The target is a DUF2877 domain-containing protein from Actinomycetes, and the sequence used here may be only one domain of it.

Target sequence: MDVSVPPLPDTAGSVAAQAIPPAAVTELVGPVPARLGTGDVVRVVGRGDGLTPLGDDIVCGWLAVHRAAGVDTPEIDAAVRSCLDRTTLLSATLLDCAIHGEVIAEFAAYVASLGSVAEPARAAALAAVGHTSGGGMLYGARLALTALQGVAA

The binder is a minibinder of 88 residues, changed by a few edits per round, with each round compared to the best design so far, the baseline. All structures here are computed models, and every effect on binding is an estimate that no experiment has tested.

Starting design, the first baseline: MKYNFQEALGLSEEEFKEYVKGDDEKIEEFVEWAEDQMEELVDNLQDAIESGASEGEIDMHAFATVKRFARLGHALELIEEVLEEEEQ

Folding the sequences together gives this model.
């Protein structure tokens, strides 16, 4: 069982196929900046419908990409852990896993494909998981990739 | 709020053992909380299967169930270690 996110490829340029439009994300959970802060986490965790609310999926994807980059986010991790009682047990578990770099197989495959010809197909496969779960995770992954590029600039 | 067990699961092995050490009420409540978590995850997975959820959605539930069961099982093992150490 592939439960650990692989490291980011050195040439992690991404042609993002967003499963969920940014305007729809903003309508459902409010604005989500690429440089996610503790206040953003507190606001979005638990936001959305179903057993994997969209806010949680976005945070999950964001966290997992940071772990793939070898980047620790202790303040964000603590904020997430403080909010886990505001959401479903399923989402709380997925968020806790993401803190440790443990992800569903579709996400791991997406990260491994970054910068390759397989990337669009892997993004589509991730986005197809559940109604909004995979799409939210993809959205969060793109935010994290943008944030990590911004640090380099 | 008397206990935040979800936060406690994030502790290191040594921190978790210290968190429960010498506190029988906390240990009893943790065990009950853990059992409730395990039941809810199994119920959610079973409901997804019975409702005809997609394979991806069912796999996501199964992933979460396995990971949480492993985490809780490890915490319960640590509690057994603490209780054995207290007998000395």
């Amino acid at each position: 069982m592939d439960v650990s996110v692989p490291p980011l490829p050195d040439t992690a340029g991404s042609v993002a196929a967003q499963a969920i439009p940014p305007a729809a994300v903003t309508e459902l959970v409010g604005p989500v900046p690429a440089r996610l802060g503790t206040g953003d986490v507190v606001r979005v965790v638990g936001r959305g419908d179903g057993l994997t609310p969209l806010g949680d999926d976005i945070v999950c994807g964001w966290l997992a990409v940071h772990r793939a980059a070898g980047v620790d986010t202790p303040e964000i991790d603590a904020a997430v852990r403080s909010c886990l009682d505001r959401t479903t047990l399923l989402s709380a578990t997925l968020l806790d896993c993401a803190i440790h770099g443990e992800v569903i197989a579709e996400f791991a495959a997406y990260v491994a494909s970054l910068g390759s010809v397989a990337e669009p197909a892997r993004a589509a496969a991730l986005a197809a998981v559940g109604h909004t779960s995979g799409g939210g995770m993809l959205y969060g992954a793109r935010l994290a990739l943008t944030a990590l590029q911004g640090v380099a600039a | 709020m008397k206990y935040n067990f979800q936060e406690a699961l994030g502790l290191s092995e040594e921190e978790f053992k210290e968190y429960v050490k010498g506190d029988d009420e906390k240990i009893e409540e943790f065990v009950e909380w853990a059992e409730d978590q395990m039941e809810e995850l199994v119920d959610n997975l079973q409901d997804a299967i019975e409702s005809g959820a997609s394979e991806g959605e069912i796999d996501m539930h199964a992933f979460a169930t396995v990971k949480r069961f492993a985490r809780l099982g490890h915490a319960l093992e640590l509690i057994e270690e603490v209780l054995e150490e207290e007998e000395q």

The site on the target is built mostly from helices, with loops at its edge. Its helices offer nonpolar L84, L89, L90, A92 and L94, along with T93, C97, H100 and acidic D96. The loops add V3, L51, T52, E102, V103, I104 and V129. On the binder, helix 4 makes most of the contacts, through M60, H61, F63, A64, K67, R68 and R71. Helix 3 adds Q37, E40, L41 and N44, mainly around the target's L89, and helix 1 adds Q6, against L84.

Q: What happens when neighbors on helix 4 change together, as F63R/A64F?

A: The pair is a much poorer predicted binder, and the baseline stays. In the baseline, F63 sits among the target's L94, C97, E102, V103 and I104, while A64 touches T93. The model cannot place either new side chain reliably, so no new contacts can be read. A likely reason is that R63 brings a charge to a largely nonpolar pocket, though the share owed to A64F is unknown.

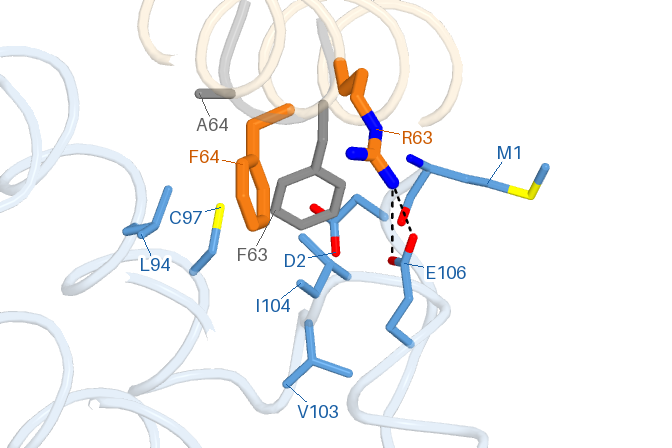
Close-up of F63R/A64F, with the old side chains in gray, the new ones in orange and the target's residues, including L94, C97, V103 and I104, in blue. Only one of the repeated predictions is pictured each time, with dashes for its possible hydrogen bonds; the discussion ignores those that don't recur across predictions.

Q: What does helix 3 make of L41M/D47E?

A: This round is predicted to be harmless, about level with the baseline, which is kept. M41 rests on the target's L89 just as L41 does, and residue 47 has no lasting contact before or after. Leucine and methionine are both nonpolar and similar in size, which probably explains the small effect. Binder M60 also picks up V129.

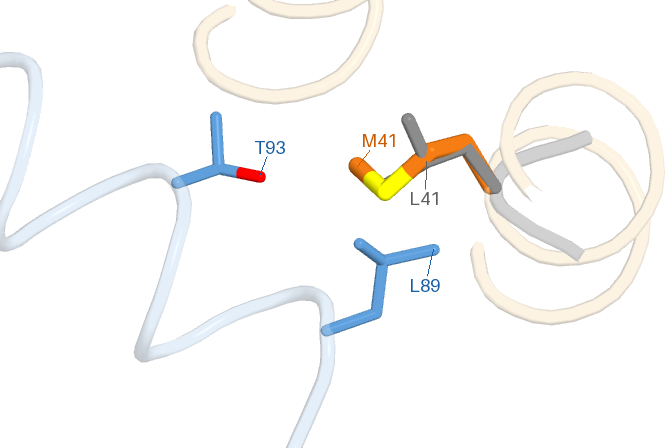
Close-up of L41M beside the target's L89 and T93.

Q: How does the design respond to K67Y/R68V on helix 4?

A: Predicted affinity is much lower, so the baseline does not change. K67 lies along the target's C97 and E102 and forms a salt bridge with E102; R68 hydrogen-bonds to T93. Neither replacement settles into a dependable position in the model. Both edits remove a positive charge, and losing the one that faces acidic E102 probably hurts, but the round cannot separate the two.

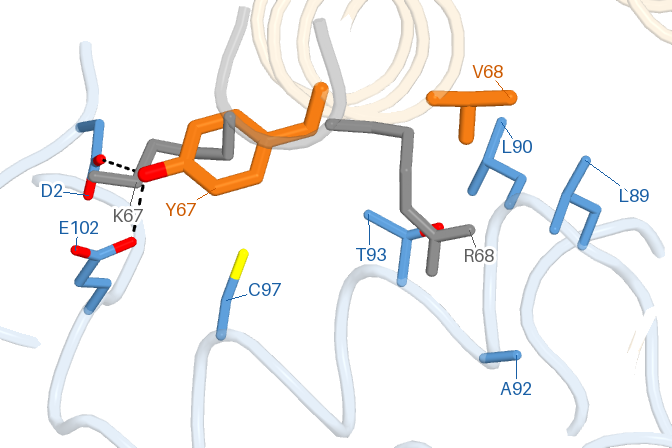
Close-up of K67Y/R68V near the target's T93, C97 and E102.

Q: And if three helix 4 positions change at once, as E57S/M60G/F63R?

A: The triple is far inferior by the score, and the baseline holds. M60 reaches the target's T52, L94, I104 and S133, F63 fills its pocket, and E57 only grazes G130. None of the three new residues is placed with confidence. Glycine has no side chain to cover what M60 covered, and R63 again puts charge among nonpolar neighbors; either could contribute.

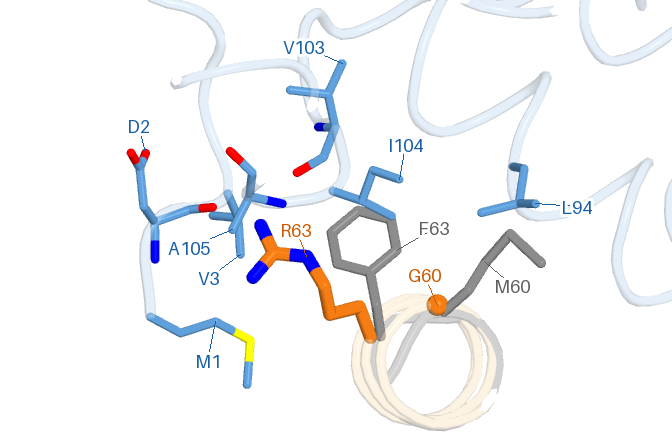
Close-up of F63R/M60G, the variant laid onto the earlier design's pose, with target residues including V3, L94, V103 and I104.

Q: What do Q6R on helix 1 and K67V on helix 4 do together?

A: Q6R/K67V is predicted to be strongly harmful, and the baseline remains. R6 seems well occupied: its side chain hydrogen-bonds to the backbone of the target's L84 and lies against L84 and A92. V67, however, keeps only C97, giving up E102 and the salt bridge. Binder R71 gains contact with H100, while M60 loses I104. The missing charge opposite E102 is the likelier cause, though Q6R is not cleared.

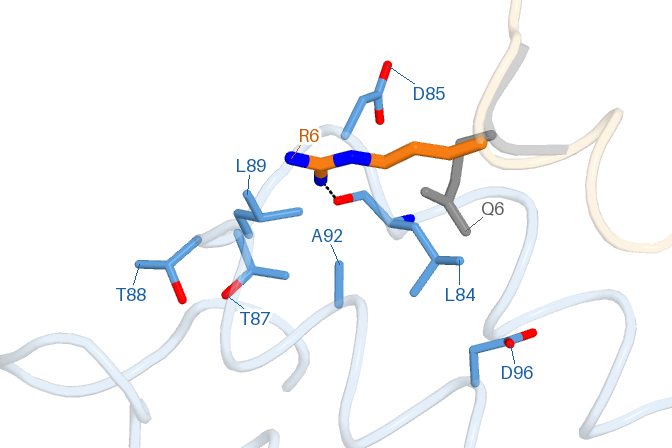
Close-up of Q6R near the target's L84, L89, A92 and D96.

Q: Is a hydroxyl on the ring acceptable, in E40R/F63Y?

A: The design becomes a much poorer predicted binder, so the baseline is unchanged. Y63 still meets the target's L94, C97, V103 and I104, and its side chain hydrogen-bonds to the backbone of V103, but contact with E102 goes. R40 stays against L89, as E40 did. Elsewhere, Q37 loses L89 and M60 loses I104. Tyrosine's added polarity may suit this pocket badly, yet these contacts don't fully explain so large a drop.

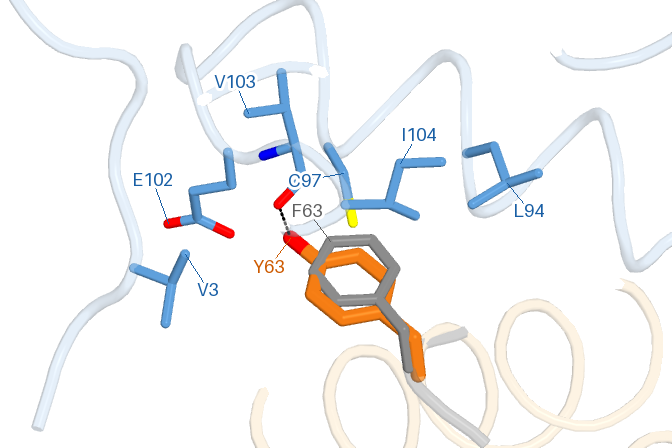
Close-up of F63Y among the target's L94, C97, E102, V103 and I104.

Q: What follows from Q6W on helix 1 with L41M on helix 3?

A: Q6W/L41M is a better predicted binder and becomes the baseline. Q6 touches only the target's L84, whereas W6 spreads over L84, D85, L89, A92 and D96. M41 holds L89 as before, and R68 loses its hydrogen bond to T93. The large aromatic side chain probably helps by covering more of the surface. L41M made little difference when paired with D47E, which points toward Q6W without proving it.

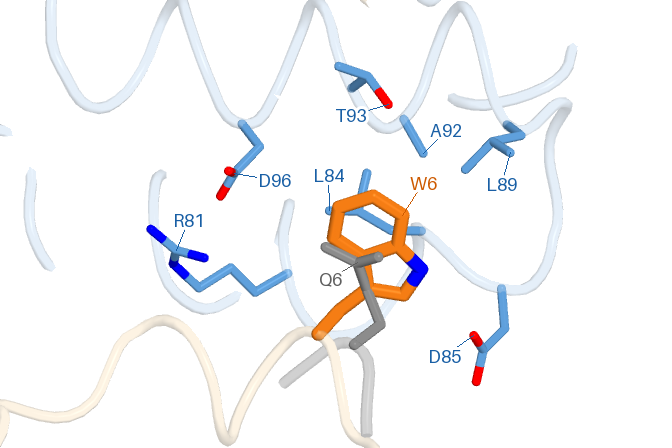
Close-up of Q6W over the target's L84, D85, L89, A92 and D96.

Q: With W6 and M41 now in place, how does A64P/K67R fare?

A: It is inferior by the score, and the baseline stays. P64 touches the target's L90 and L94 as well as T93, and R67 keeps the salt bridge with E102 while adding V3. Meanwhile M60 lets go of L94 and S133 and gains V129, and M41 gains T93. The bulkier residue at 64 may crowd M60 out of place, an inference that fits the contacts but is not isolated from K67R.

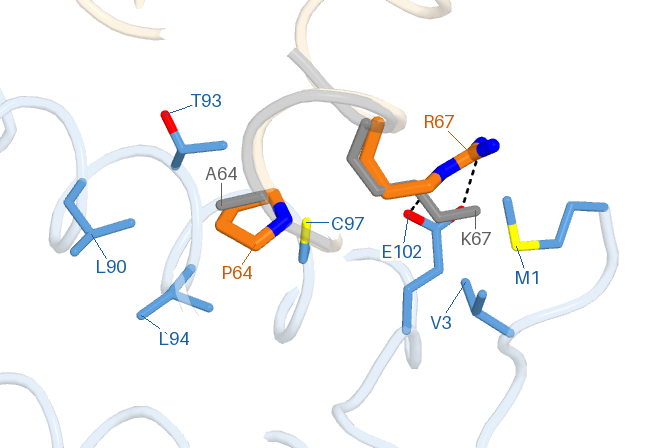
Close-up of K67R/A64P near the target's V3, L90, T93, L94 and E102.

Q: What of two positions at the margins, N4L in a loop and E57Q on helix 4?

A: N4L/E57Q is predicted to be very harmful, leaving the baseline as it was. N4 merely brushes the target's R81 and S82, and L4 finds no lasting contact; Q57 sits more firmly on G130. The notable change is at W6, which loses L84, L89 and A92. Binder E7 also ends up near D96, where two negative charges would repel, and R68 regains its hydrogen bond to T93. The shrunken W6 contact plausibly accounts for some of the loss, but which edit causes it is unclear.

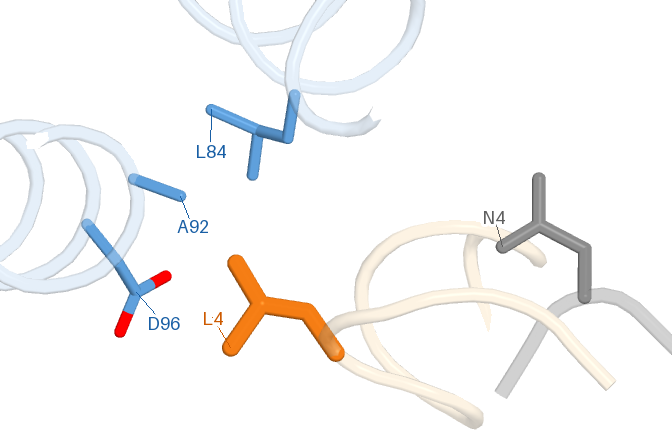
Close-up of N4L, the old binder laid onto the new pose, near the target's L84, A92 and D96.

Q: What does reversing the tryptophan do, in W6Q/V66E/A70E?

A: Predicted affinity is lower, and the baseline keeps W6. Q6 shrinks back to the target's L84 alone, without D85, L89, A92 or D96. E66 just skims M1 and D2, and E70 makes no contact. A few gains appear (E57 on G130, A64 on L94, R68 on L89), while E7 loses R81. The smaller side chain at position 6 is the simplest explanation, though the two new glutamates may matter as well.

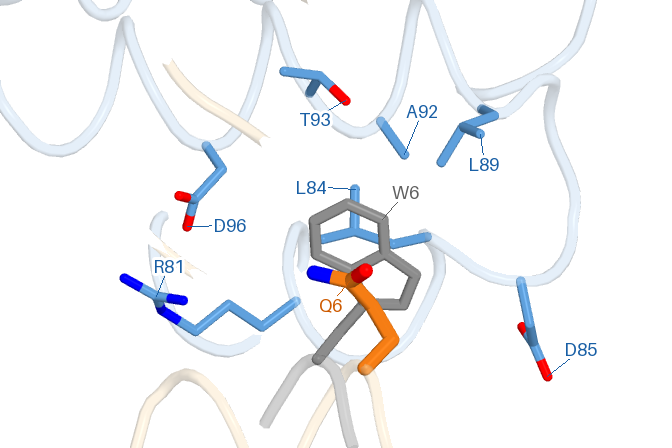
Close-up of W6Q beside the target's L84, D85, L89, A92 and D96.

Q: Can charges move around on helix 4, as in N4S/M60K/K67E?

A: By the score this is far inferior, and the baseline is retained. K60 hydrogen-bonds to the target's T52 and S133 and keeps T52 and L94, but loses I104. E67 faces D2 and E102, so the former salt bridge gives way to negative charges close together, a probable source of harm. S4 makes only slight contact with R81 and D85. Small gains by M41, D59 and F63 do not offset this.

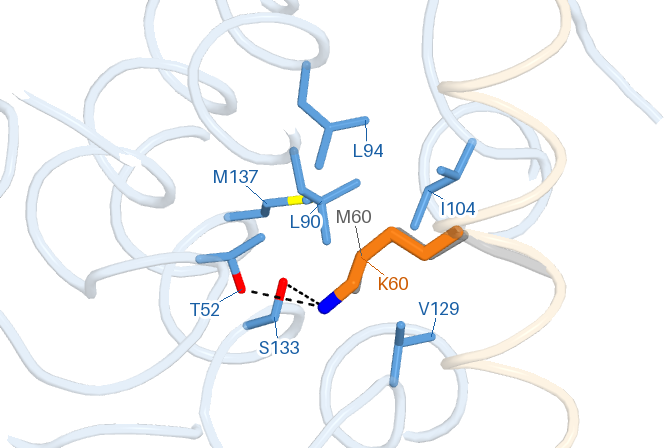
Close-up of M60K near the target's T52, L94, I104 and S133.

Q: Could a long nonpolar side chain stand in for the lysine, in A64I/K67M?

A: This is a much poorer predicted binder; the baseline stands. M67 still lies on the target's C97 and E102 and even adds V3, but it has no charge to pair with E102, which probably costs affinity. I64 reaches L90 and L94 in addition to T93, M41 gains L90, and M60 loses L94. The larger residue at 64 may add to the harm.

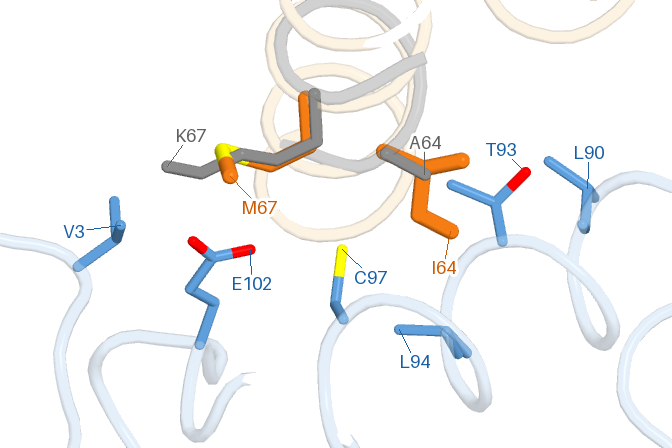
Close-up of K67M/A64I near the target's V3, L90, T93, L94 and E102.

Q: What if the positive charges stay but their side chains change, in L9F/K67R/R71K?

A: The trio is predicted to be harmless, roughly equal to the baseline, which is not replaced. R67 keeps the salt bridge with the target's E102, and K71 keeps those with D96 and E102 plus the hydrogen bond to H100. F9 gains a hydrogen bond from its own backbone to R81, N4 gains one to the backbone of R81, and W6 adds T93. Preserved charge is the likely reason so little changes.

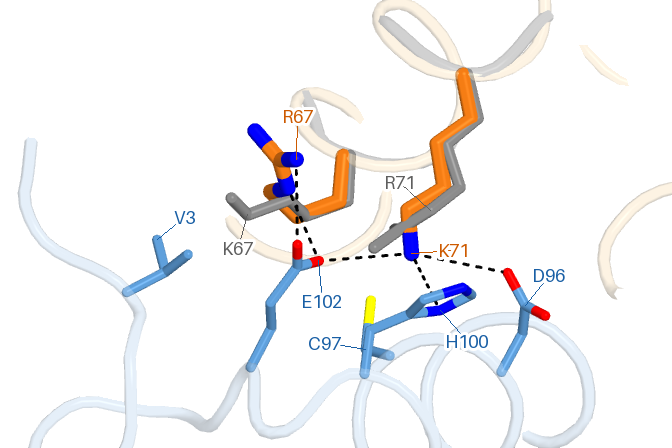
Close-up of K67R/R71K near the target's V3, D96, C97, H100 and E102.

Q: What comes of Q37P/E40K on helix 3 with G56A on helix 4?

A: The result is inferior by the score, so the baseline carries on. P37 and K40 both remain on the target's L89, and A56 turns a glancing touch into contact with V129. W6 loses L89, the only listed loss beyond the edited positions. The contacts explain little here, and no single edit can be blamed.

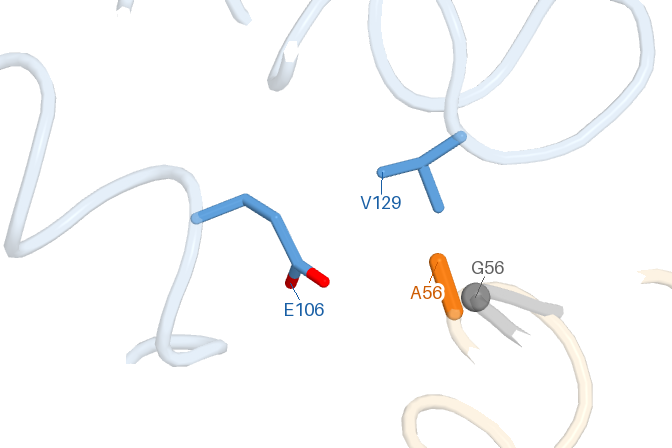
Close-up of G56A near the target's E106 and V129.

Q: Does a negative charge do any better at position 63, in E7H/G10F/F63D?

A: Predicted affinity is much lower, and the baseline is kept. E7 rests on the target's R81 and S82, G10 skirts R81, and F63 fills the pocket around L94, C97, V103 and I104. The model gives no trustworthy placement for any of the replacements. D63 probably suffers as a charged group in a mostly nonpolar pocket, with acidic E102 nearby, but the helix 1 edits may also contribute.

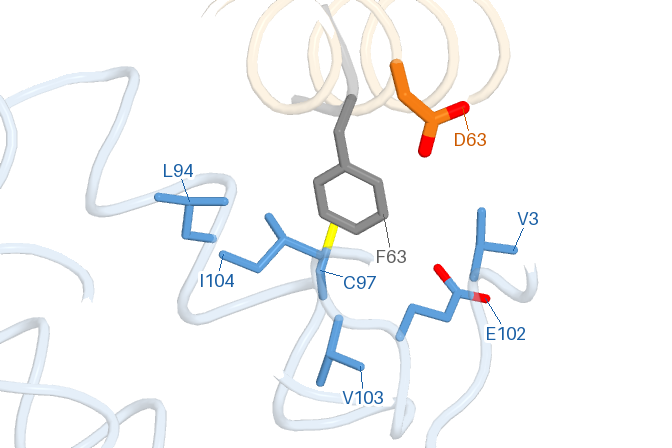
Close-up of F63D, the variant laid onto the earlier design's pose, near the target's L94, C97, E102, V103 and I104.

Q: And what does E40R/E57V/R68L do, across helices 3 and 4?

A: This is a better predicted binder and becomes the new baseline. R68 touches the target's T93 and pairs with D96; L68 gives up both and rests on L89 instead. R40 stays on L89, V57 lightly meets V129 and G130, and M41 gains L90 and T93. Nonpolar leucine against nonpolar L89 is a plausible source of the gain, but the three edits are not separated.

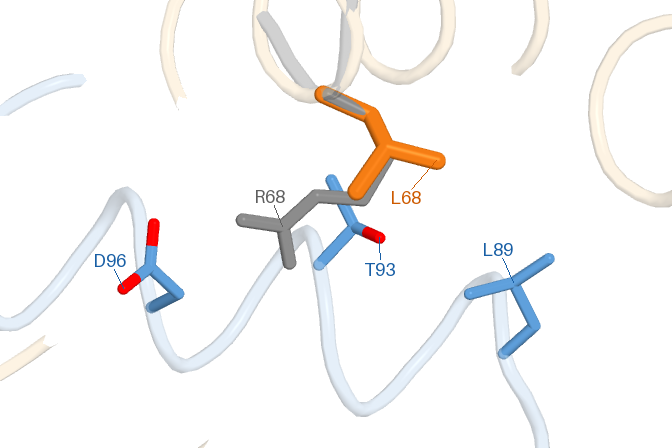
Close-up of R68L near the target's L89, T93 and D96.

The best design overall is therefore the start plus Q6W/E40R/L41M/E57V/R68L, and its predicted affinity is much higher than the starting design's.

Final design: MKYNFWEALGLSEEEFKEYVKGDDEKIEEFVEWAEDQMERMVDNLQDAIESGASEGVIDMHAFATVKLFARLGHALELIEEVLEEEEQ

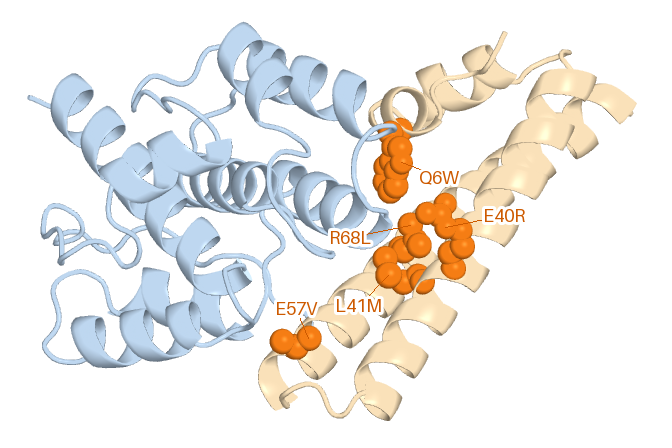
The whole final complex, with the target in pale blue, the binder in pale orange and the side chains that differ from the start as orange spheres.

Q: What does this target want from a binder?

A: The predictions favor a nonpolar core framed by positive charge. Phenylalanine at 63 belongs in the pocket of L94, C97, V103 and I104; every round with arginine, aspartate or tyrosine there falls far behind, always alongside other edits. Position 67 wants a positive charge facing E102: valine, tyrosine, methionine and glutamate all appear in much poorer rounds, while arginine appears in one harmless round. At 71, arginine or lysine can serve D96 and H100.

A broad aromatic at 6 looks valuable across L84, A92 and D96, and 41 accepts leucine or methionine against L89. Leucine at 68 is promising but untested alone. M60 is best left nonpolar and long, since glycine and lysine both come with large losses, and 64 best left small, since phenylalanine, proline and isoleucine all sit in losing rounds. Position 40 remains open: arginine appears in both a winning and a losing round. Above all, the predictions advise against charge in the pocket at 63 and negative charge beside E102.